The target is a CdiI immunity protein domain-containing protein from Streptomyces.

Target sequence: MPHLSSDESVRNFFECFLGVEFVDDIDKFRPNIVRRDKRKGDVVRDTPLARHVREALEYLLRERPVTAEQWGQLTHVFFYEEDRLYAYLQDLYDYFYADRKEPPVAPDPEAPPPEKFW

Starting nanobody, numbered sequentially along the chain: QVQLVESGGGLVQTGGSLRLSCAASGRTFSIKAMGWFRQAPGKEREFVSSILWEFGATFYANSVKGRFTISRDNAKNTVYLQMNSLKAEDTAVYYCAARTKGGLRIESPESYQYWGQGTQVTVSS

In silico complex, binder last:
């Protein structure tokens, strides 16, 4: 498969939410990905949306095509450190597609940047 | 320009069902989401449900989750709200709304640029 640019990889993921406030709405979004099954527990839905979000997250986590700075510029969600960004994306993946029970913790938009990255 | 026309409101007993429709016309290619808000007398307009255009993600207010279902007919540029297990608290004027811009909260009325005239839903015991 051709590789995506940094911008393309972010847009490929972020368009699934179409300007929904990413941080505040993740728990409200999850039912679009996962349904409750009486016997199996949470089951990933077989829908274009659930497949697209999965593929976009897997690409981001595998290729790491974007820095935290680029992510902040494109999305206005500021992680400041690359490892924090990809830890959040991994937690989001696990919340949707694996066994994480709680939504991932997003950066506090009111918190100052870490001083060592000035 | 987008025009929205609601239909399907009316009087129904507690526990009953209604189906609202909202047909969009005009520059419908610009629509990013459509949804429903409601306003009871003396209260602020509150979010009920919405559906995103591209992949059809749905959102529901907690007070209606499990009872109401939003859906869309892409060919007709029409959204529907199936309202089941209706309660007296659901009595309100229901407004269809359309959003043509991103970057704002899906549940905020300020996120929606176009509005219908509203349809009355009255739930009696």
């Amino acid at each position: 498969m051709p590789h995506l640019s940094s911008d393309e990889s972010v847009r490929n993921f972020f368009e699934c939410f179409l300007g929904v406030e990413f941080v505040d709405d993740i728990d409200k979004f999850r039912p679009n990905i996962v349904r409750r099954d009486k016997r199996k527990g949470d089951v990933v839905r077989d829908t274009p949306l659930a497949r697209h979000v999965r593929e976009a997250l897997e690409y981001l986590l595998r290729e790491r095509p974007v820095t935290a700075e680029q992510w902040g510029q494109l999305t206005h969600v500021f992680f400041y450190e690359e490892d924090r960004l990809y830890a959040y994306l991994q937690d989001l993946y696990d919340y949707f597609y694996a066994d994480r029970k709680e939504p991932p913790v997003a950066p506090d938009p009111e918190a100052p940047p870490p001083e060592k990255f000035w | 320009q987008v025009q929205l026309v609601e239909s399907g409101g009316g009087l129904v007993q507690t526990g009953g069902s209604l189906r609202l429709s909202c047909a969009a016309s005009g520059r419908t290619f610009s629509i990013k989401a459509m949804g429903w808000f409601r306003q009871a007398p003396g209260k602020e307009r509150e979010f009920v449900s919405s559906i995103l255009w591209e992949f059809g993600a749905t959102f529901y207010a907690n007070s209606v989750k499990g009872r109401f279902t939003i859906s869309r007919d892409n060919a007709k540029n029409t959204v529907y709200l199936q309202m089941n297990s209706l309660k007296a608290e659901d009595t309100a004027v229901y407004y269809c709304a359309a959003r043509t811009k991103g970057g704002l909260r899906i549940e905020s009325p300020e996120s929606y640029q176009y509005w219908g005239q509203g349809t009355q839903v009255t739930v009696s015991s």

Nothing here has been measured: every structure and every effect on binding is a model's prediction.

The first mutant has methionine in place of Arg105 and lysine in place of Glu107, both in the binder's CDR3. The predicted change in binding is a large decrease from the starting design, which serves as the reference. There, Arg105 forms a salt bridge with the target's Asp24 and rests against Glu21, while Glu107 pairs with the target's Lys28. The mutant cannot be placed reliably on the target. Lysine facing Lys28 would plausibly be repelled, but the replacements are not tested separately.

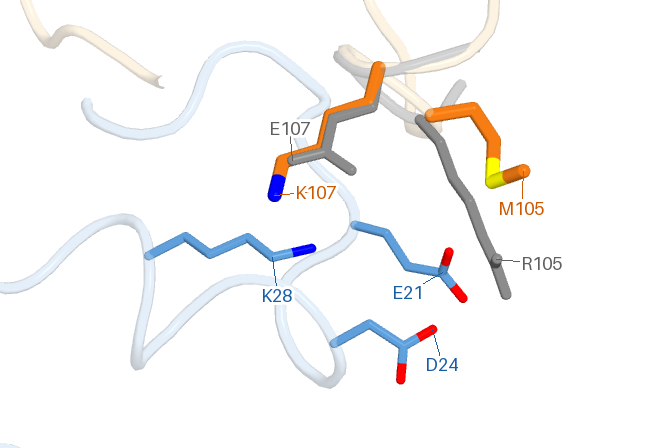
Met105 and Lys107, laid onto the earlier pose near Glu21, Asp24 and Lys28, with old side chains gray, new ones orange and target residues blue. The close-ups each come from a single predicted structure, whose polar contacts are dashed; only those that persist from model to model count as bonds in the text.

For tyrosine in place of Leu52, in CDR2, the computed result is much weaker binding. Leucine lies against the target's Leu18, whereas tyrosine yields no dependable model of the complex. A rigid ring with a polar tip probably fits this hydrophobic spot poorly.

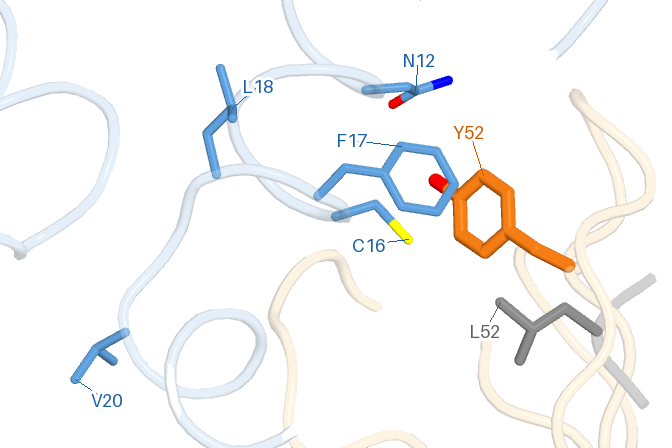
Tyrosine in place of Leu52, with the target's Cys16, Phe17, Leu18 and Val20.

The binder with leucine in place of Ala57 (CDR2) and isoleucine in place of Arg99 (CDR3) should bind far less avidly than the reference. Ala57 sits against the target's Phe29, and Arg99 only grazes the target's Leu18 and Val20. The mutant's position is uncertain. Leucine may crowd a space suited to a methyl group, though losing the arginine could matter too.

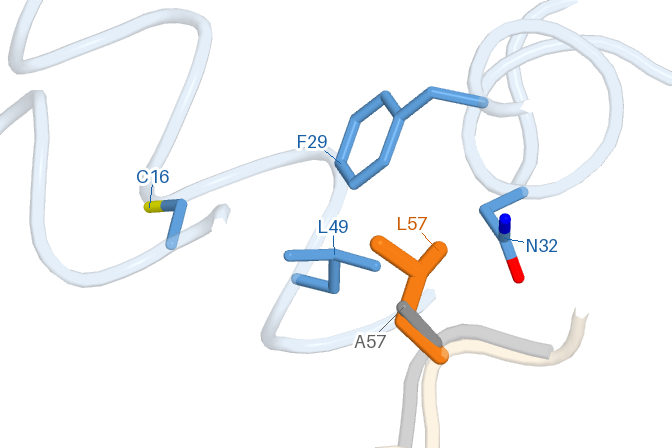
Leucine in place of Ala57, laid onto the earlier pose near the target's Cys16, Phe29, Asn32 and Leu49.

With serine in place of Ala57 and tyrosine in place of Leu104 (CDR3), predicted binding falls sharply. The reference has Ala57 against the target's Phe29 and a main-chain hydrogen bond between Leu104 and the target's Gly19. The mutant finds no convincing pose. Serine puts a hydroxyl beside a nonpolar ring and tyrosine adds bulk beside a target loop, so either might be responsible.

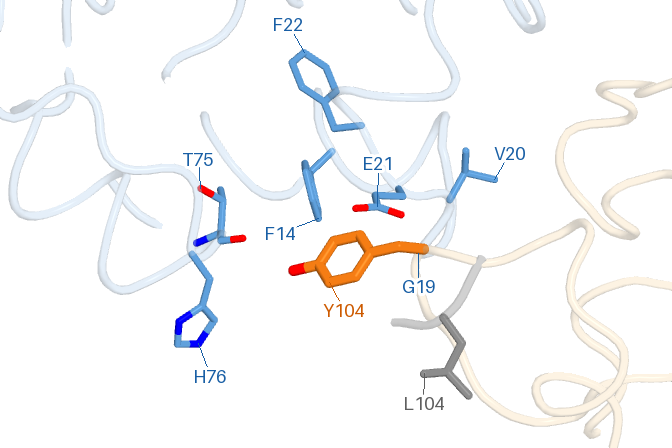
Tyrosine in place of Leu104, laid onto the earlier pose near the target's Gly19, Val20 and Glu21.

Tryptophan in place of Arg105 gives weaker computed binding. An indole cannot reproduce arginine's salt bridge to the target's Asp24, and no trustworthy pose emerges. A large, mostly nonpolar ring appears ill suited to this charged surface, although that does not establish a need for arginine itself.

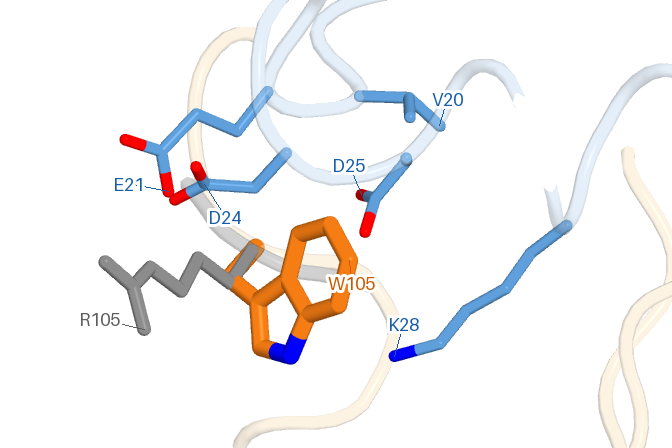
Tryptophan in place of Arg105, laid onto the earlier pose near the target's Glu21, Asp24, Asp25 and Lys28.

A mutant with phenylalanine in place of Leu52, asparagine in place of Phe59 (CDR2) and serine in place of Arg105 should bind less avidly than the reference. It alters the contact with the target's Leu18, removes the ring that covers the target's Val20, Lys28 and Phe29, and gives up the charge pairing with Asp24. Its placement is unreliable, and the loss cannot be assigned to any one replacement.

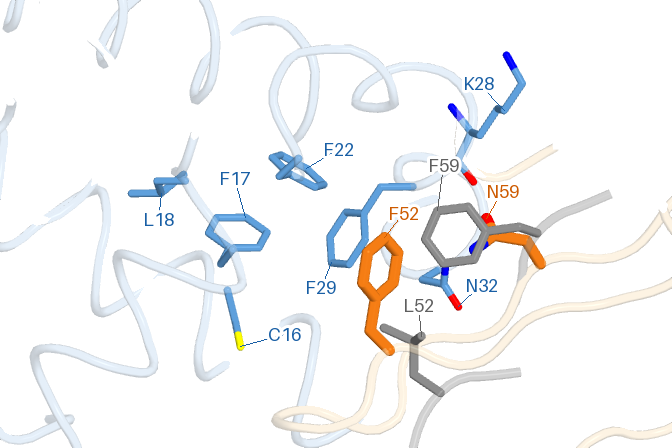
Phenylalanine in place of Leu52 and asparagine in place of Phe59, with the target's Phe17, Leu18, Lys28 and Phe29.

For lysine in place of Leu104 and aspartate in place of Glu107, the predicted change in binding is an increase. Asp107 keeps the salt bridge to the target's Lys28, despite lying near the like-charged Asp25, and the binder's Ile106 gains a main-chain hydrogen bond to Asp25. Lys104 merely brushes the target's Glu21, without leucine's main-chain bond to Gly19, and Arg105 stops resting on Glu21. CDR3 seems to settle differently, though which replacement helps is unknown. This mutant becomes the reference.

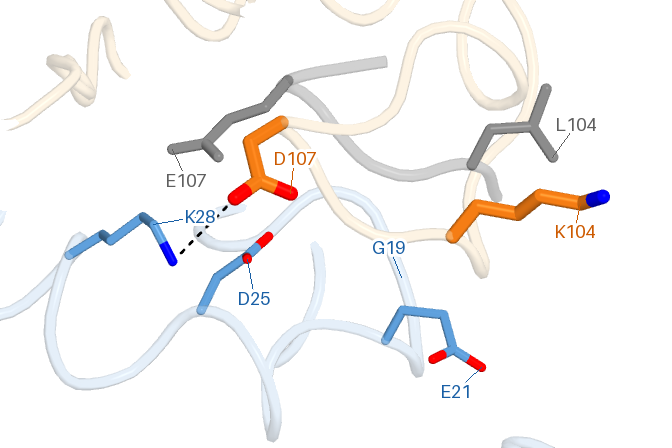
Lysine in place of Leu104 and aspartate in place of Glu107, with the target's Gly19, Glu21, Asp25 and Lys28.

Serine in place of the binder's Phe29 and isoleucine in place of Lys32, both in CDR1, give tighter computed binding. Position 29 makes no lasting contact with the target before or after. Isoleucine meets the target's Leu18 as lysine did, but without bringing a charge to a hydrophobic neighbor. The binder's Arg99 now also lies against the target's Gly19 and hydrogen bonds to its backbone. Isoleucine offers the more direct explanation, but serine may contribute indirectly. Both are carried forward.

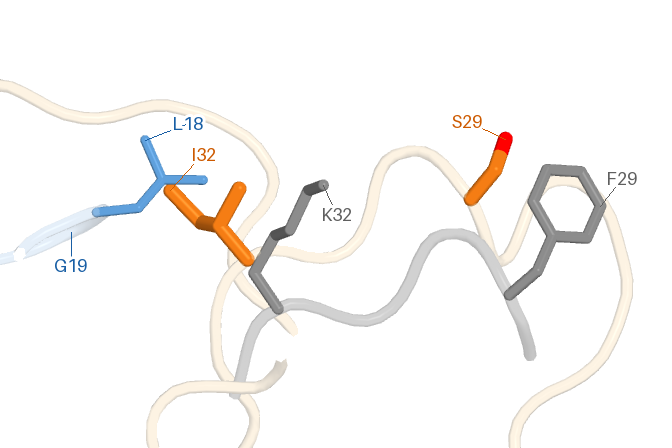
Serine in place of the binder's Phe29 and isoleucine in place of Lys32, with the target's Leu18 and Gly19.

The binder with alanine in place of Leu52, leucine in place of Phe55 (CDR2) and glutamate in place of Gly103 (CDR3) should bind less avidly than the reference. Leu52, by now against the target's Phe17, gives way to an alanine touching Leu18. Leu55 keeps phenylalanine's contacts with the target's Cys16 and His52 but exchanges Glu15 for Leu49. Glu103, like glycine, hardly reaches the target's Glu21, yet brings a like charge near it. Thinner packing or repulsion may outweigh a new hydrogen bond from Arg105 to the backbone of the target's Asp24.

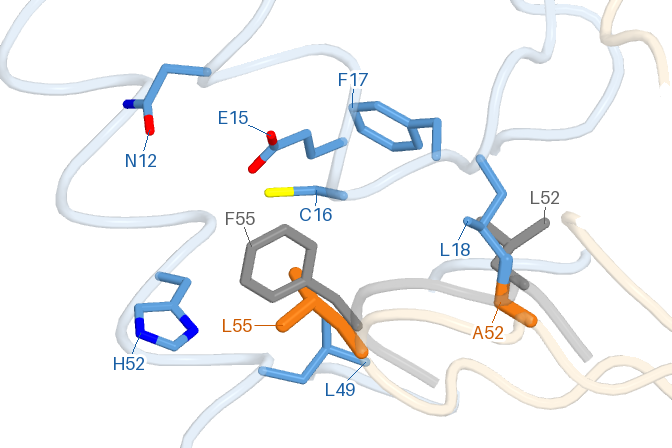
Alanine in place of Leu52 and leucine in place of Phe55, with the target's Cys16, Phe17, Leu18, Leu49 and His52.

With phenylalanine in place of Leu52, histidine in place of Phe59 and glutamate in place of Arg105, predicted binding decreases greatly. In the reference, Leu52 meets the target's Phe17, Phe59 covers its Lys28 and Phe29, and Arg105 lies on Asp24, near the like-charged Lys28. The mutant has no reliable pose. Extra bulk at 52, a more polar ring at 59 and an acid beside Asp24 are all possible causes.

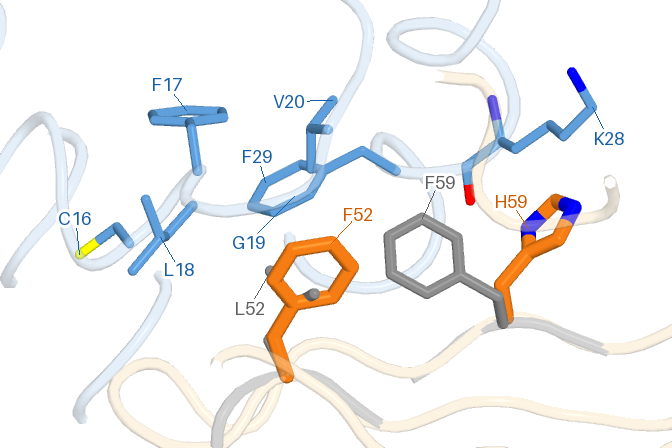
Phenylalanine in place of Leu52 and histidine in place of Phe59, laid onto the earlier pose near the target's Phe17, Leu18, Lys28 and Phe29.

Computed binding is tighter with lysine in place of Glu54, in CDR2. The glutamate has no consistent contact with the target, whereas lysine lies along the target's Glu15 and forms a salt bridge with it. Reversing the charge probably turns an unhelpful neighbor of this acidic helix residue into a partner. This mutant becomes the reference.

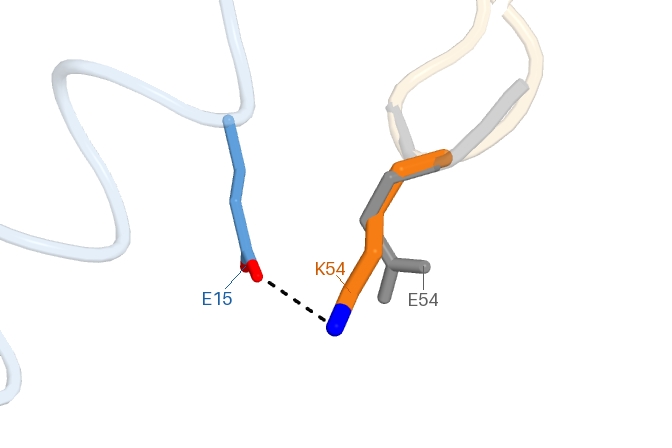
Lysine in place of Glu54, with the target's Glu15.

The binder with proline in place of Leu52 should bind far less avidly than the reference. Leucine here touches the target's Phe17 and Leu18, and with proline the complex cannot be modelled convincingly. Proline has a shorter reach, lacks an amide hydrogen and restricts the backbone, so it may disturb both the packing and the shape of CDR2.

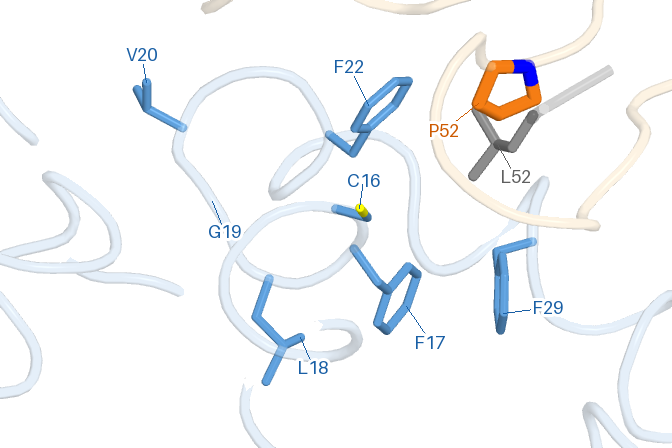
Proline in place of Leu52, with the target's Phe17, Leu18 and Val20.

Tyrosine in place of Phe55 brings a predicted decrease in binding. Both rings lie against the target's Glu15, Cys16 and His52, and the added hydroxyl gains no hydrogen bond. The binder's Leu52 meanwhile loses touch with the target's Leu18. A small shift of CDR2 may be the cost, but the contacts at 55 do not explain the result.

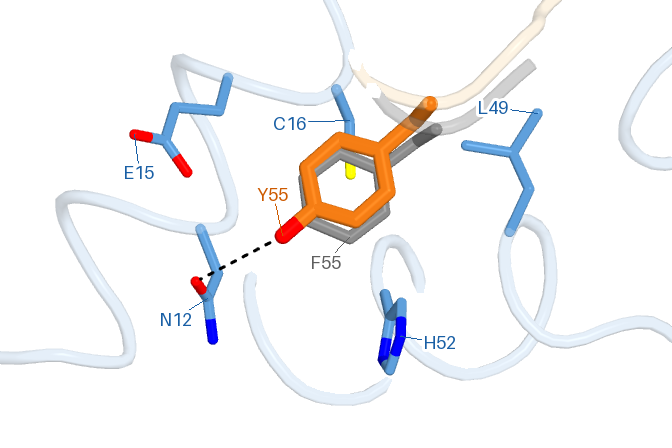
Tyrosine in place of Phe55, with the target's Glu15, Cys16, Leu49 and His52.

For valine in place of Ile32, leucine in place of Phe55 and tryptophan in place of Phe59, computed binding is much weaker. All are hydrophobic exchanges, but they change the shapes presented to the target's Leu18, to its Glu15, Cys16 and His52, and to its Lys28 and Phe29, respectively. No credible pose remains. Keeping nonpolar character is apparently not enough, though the individual effects are unresolved.

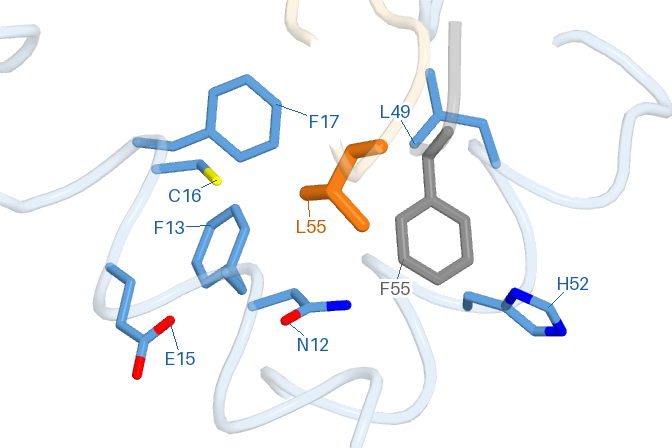
Leucine in place of Phe55, with the target's Glu15, Cys16, Leu49 and His52.

A mutant with tyrosine in place of Phe55, glycine in place of Ala57 and serine in place of Arg105 should bind about as avidly as the reference. Tyr55 keeps the same neighbors, and Gly57 only skims the target's Phe29, Asn32 and Leu49. Ser105 retains the contact with the target's Asp24 and adds hydrogen bonds to Asp25 and Lys28. Leu52 shifts from the target's Phe17 and Leu18 to Val20 and Phe29, while Arg99 trades packing on Gly19 for a salt bridge with Glu21. Since tyrosine alone is unfavorable, the other replacements probably compensate. The reference is unchanged.

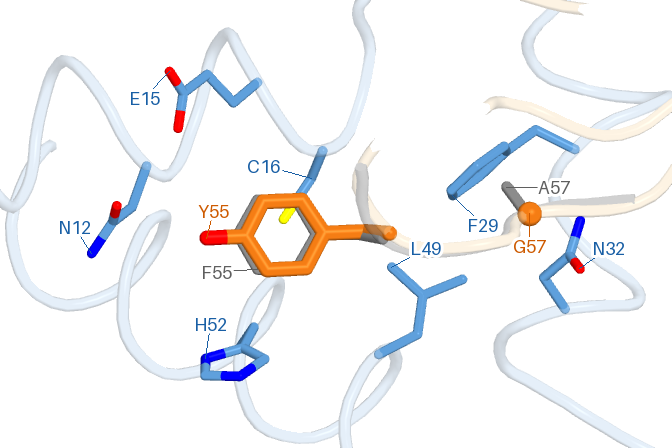
Tyrosine in place of Phe55 and glycine in place of Ala57, with the target's Glu15, Cys16, Phe29, Asn32 and His52.

With valine in place of Phe55, valine in place of Thr100 (CDR3) and serine in place of Arg105, predicted binding increases. Val55 leaves the target's Glu15 and His52 and sits against Cys16 and Leu49. Position 100 has no steady partner either way, and Ser105 again hydrogen bonds to the target's Asp25 and Lys28. The binder's Ile32, Leu52 and Ala57 gain contact with Gly19, Val20 and Asn32, respectively, while Leu52 leaves Phe17 and Arg99 no longer packs against Gly19. Smaller side chains may let the surfaces fit more closely, but no replacement is isolated. All three enter the reference.

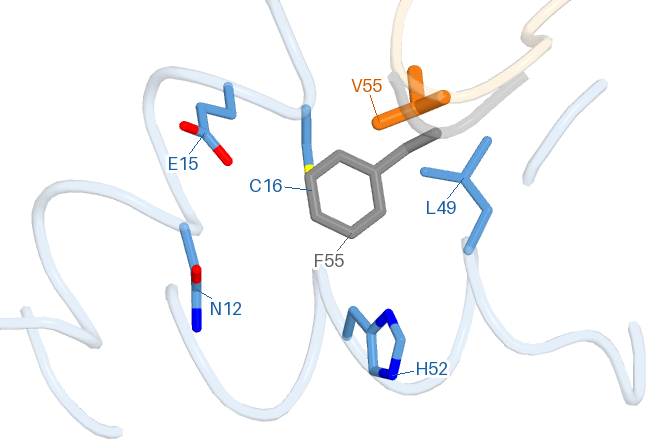
Valine in place of Phe55, with the target's Glu15, Cys16, Leu49 and His52.

Phenylalanine in place of Ile32, glutamate in place of Ala57 and lysine in place of Ser105 give far weaker computed binding. The reference has Ile32 on the target's Leu18 and Gly19, Ala57 on its Phe29 and Asn32, and Ser105 bonded to its Asp25 and Lys28. The mutant cannot be positioned with confidence. Every replacement is larger, and crowding, a buried acid at 57 or repulsion between Lys105 and the target's Lys28 could each contribute.

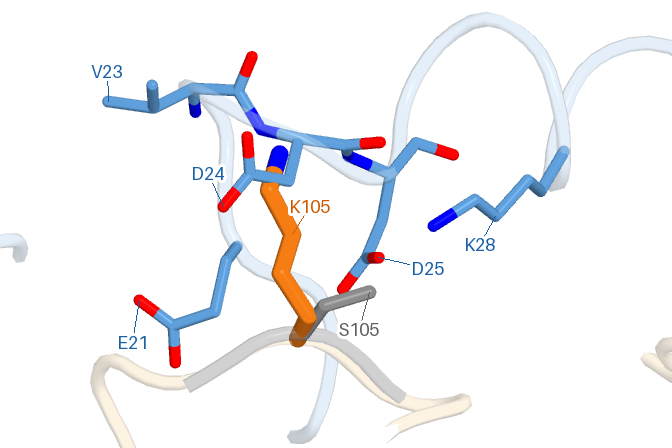
Lysine in place of Ser105, laid onto the earlier pose near the target's Asp24, Asp25 and Lys28.

The best design is therefore the mutant that introduces Val55, Val100 and Ser105, and it also carries Ser29, Ile32, Lys54, Lys104 and Asp107. Its interface is modelled with confidence, and it is predicted to bind far better than the starting nanobody.

Final sequence: QVQLVESGGGLVQTGGSLRLSCAASGRTSSIIAMGWFRQAPGKEREFVSSILWKVGATFYANSVKGRFTISRDNAKNTVYLQMNSLKAEDTAVYYCAARVKGGKSIDSPESYQYWGQGTQVTVSS

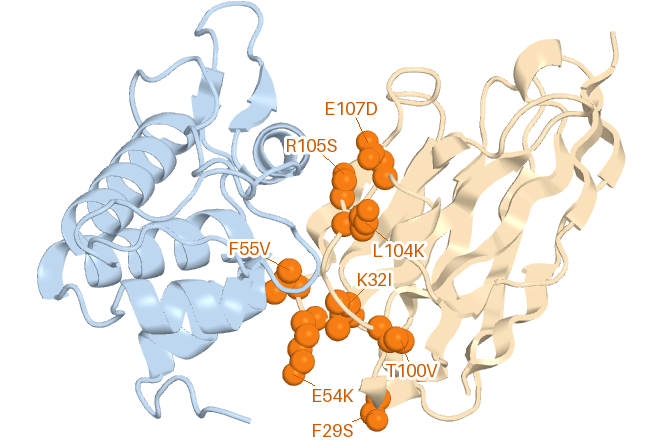
The final complex, with the target pale blue, the binder pale orange and side chains that differ from the start as orange spheres.

The predictions favor a binder that covers the target's hydrophobic surface with closely fitting side chains. Ile32 and Leu52 meet the loop from Leu18 to Val20, while Val55, Ala57 and Phe59 meet the helical residues Cys16, Leu49, Phe29, Asn32 and Lys28. Position 52 does best with leucine, 57 with a very small residue and 59 with phenylalanine, although the evidence at 57 and 59 comes only from combined replacements. The binder's Thr58 adds a main-chain hydrogen bond to Asn32.

On the polar side, the predictions favor an acid at 107 for the target's Lys28, arginine at 99 for Gly19 and Glu21, and a small hydrogen-bonding residue at 105 for Asp25 and Lys28. The binder's Gly103 and Ile106 make main-chain bonds to Glu21 and Asp25. Lysine at 54, near the target's Glu15, helps on its own, although its salt bridge is not among the final design's contacts. The clearest replacements to avoid are tyrosine or proline at 52, tryptophan at 105 and, less firmly, tyrosine at 55. Combined mutants also caution against bulk at 32 and 57, and against charges that face their like on the target without a compensating partner.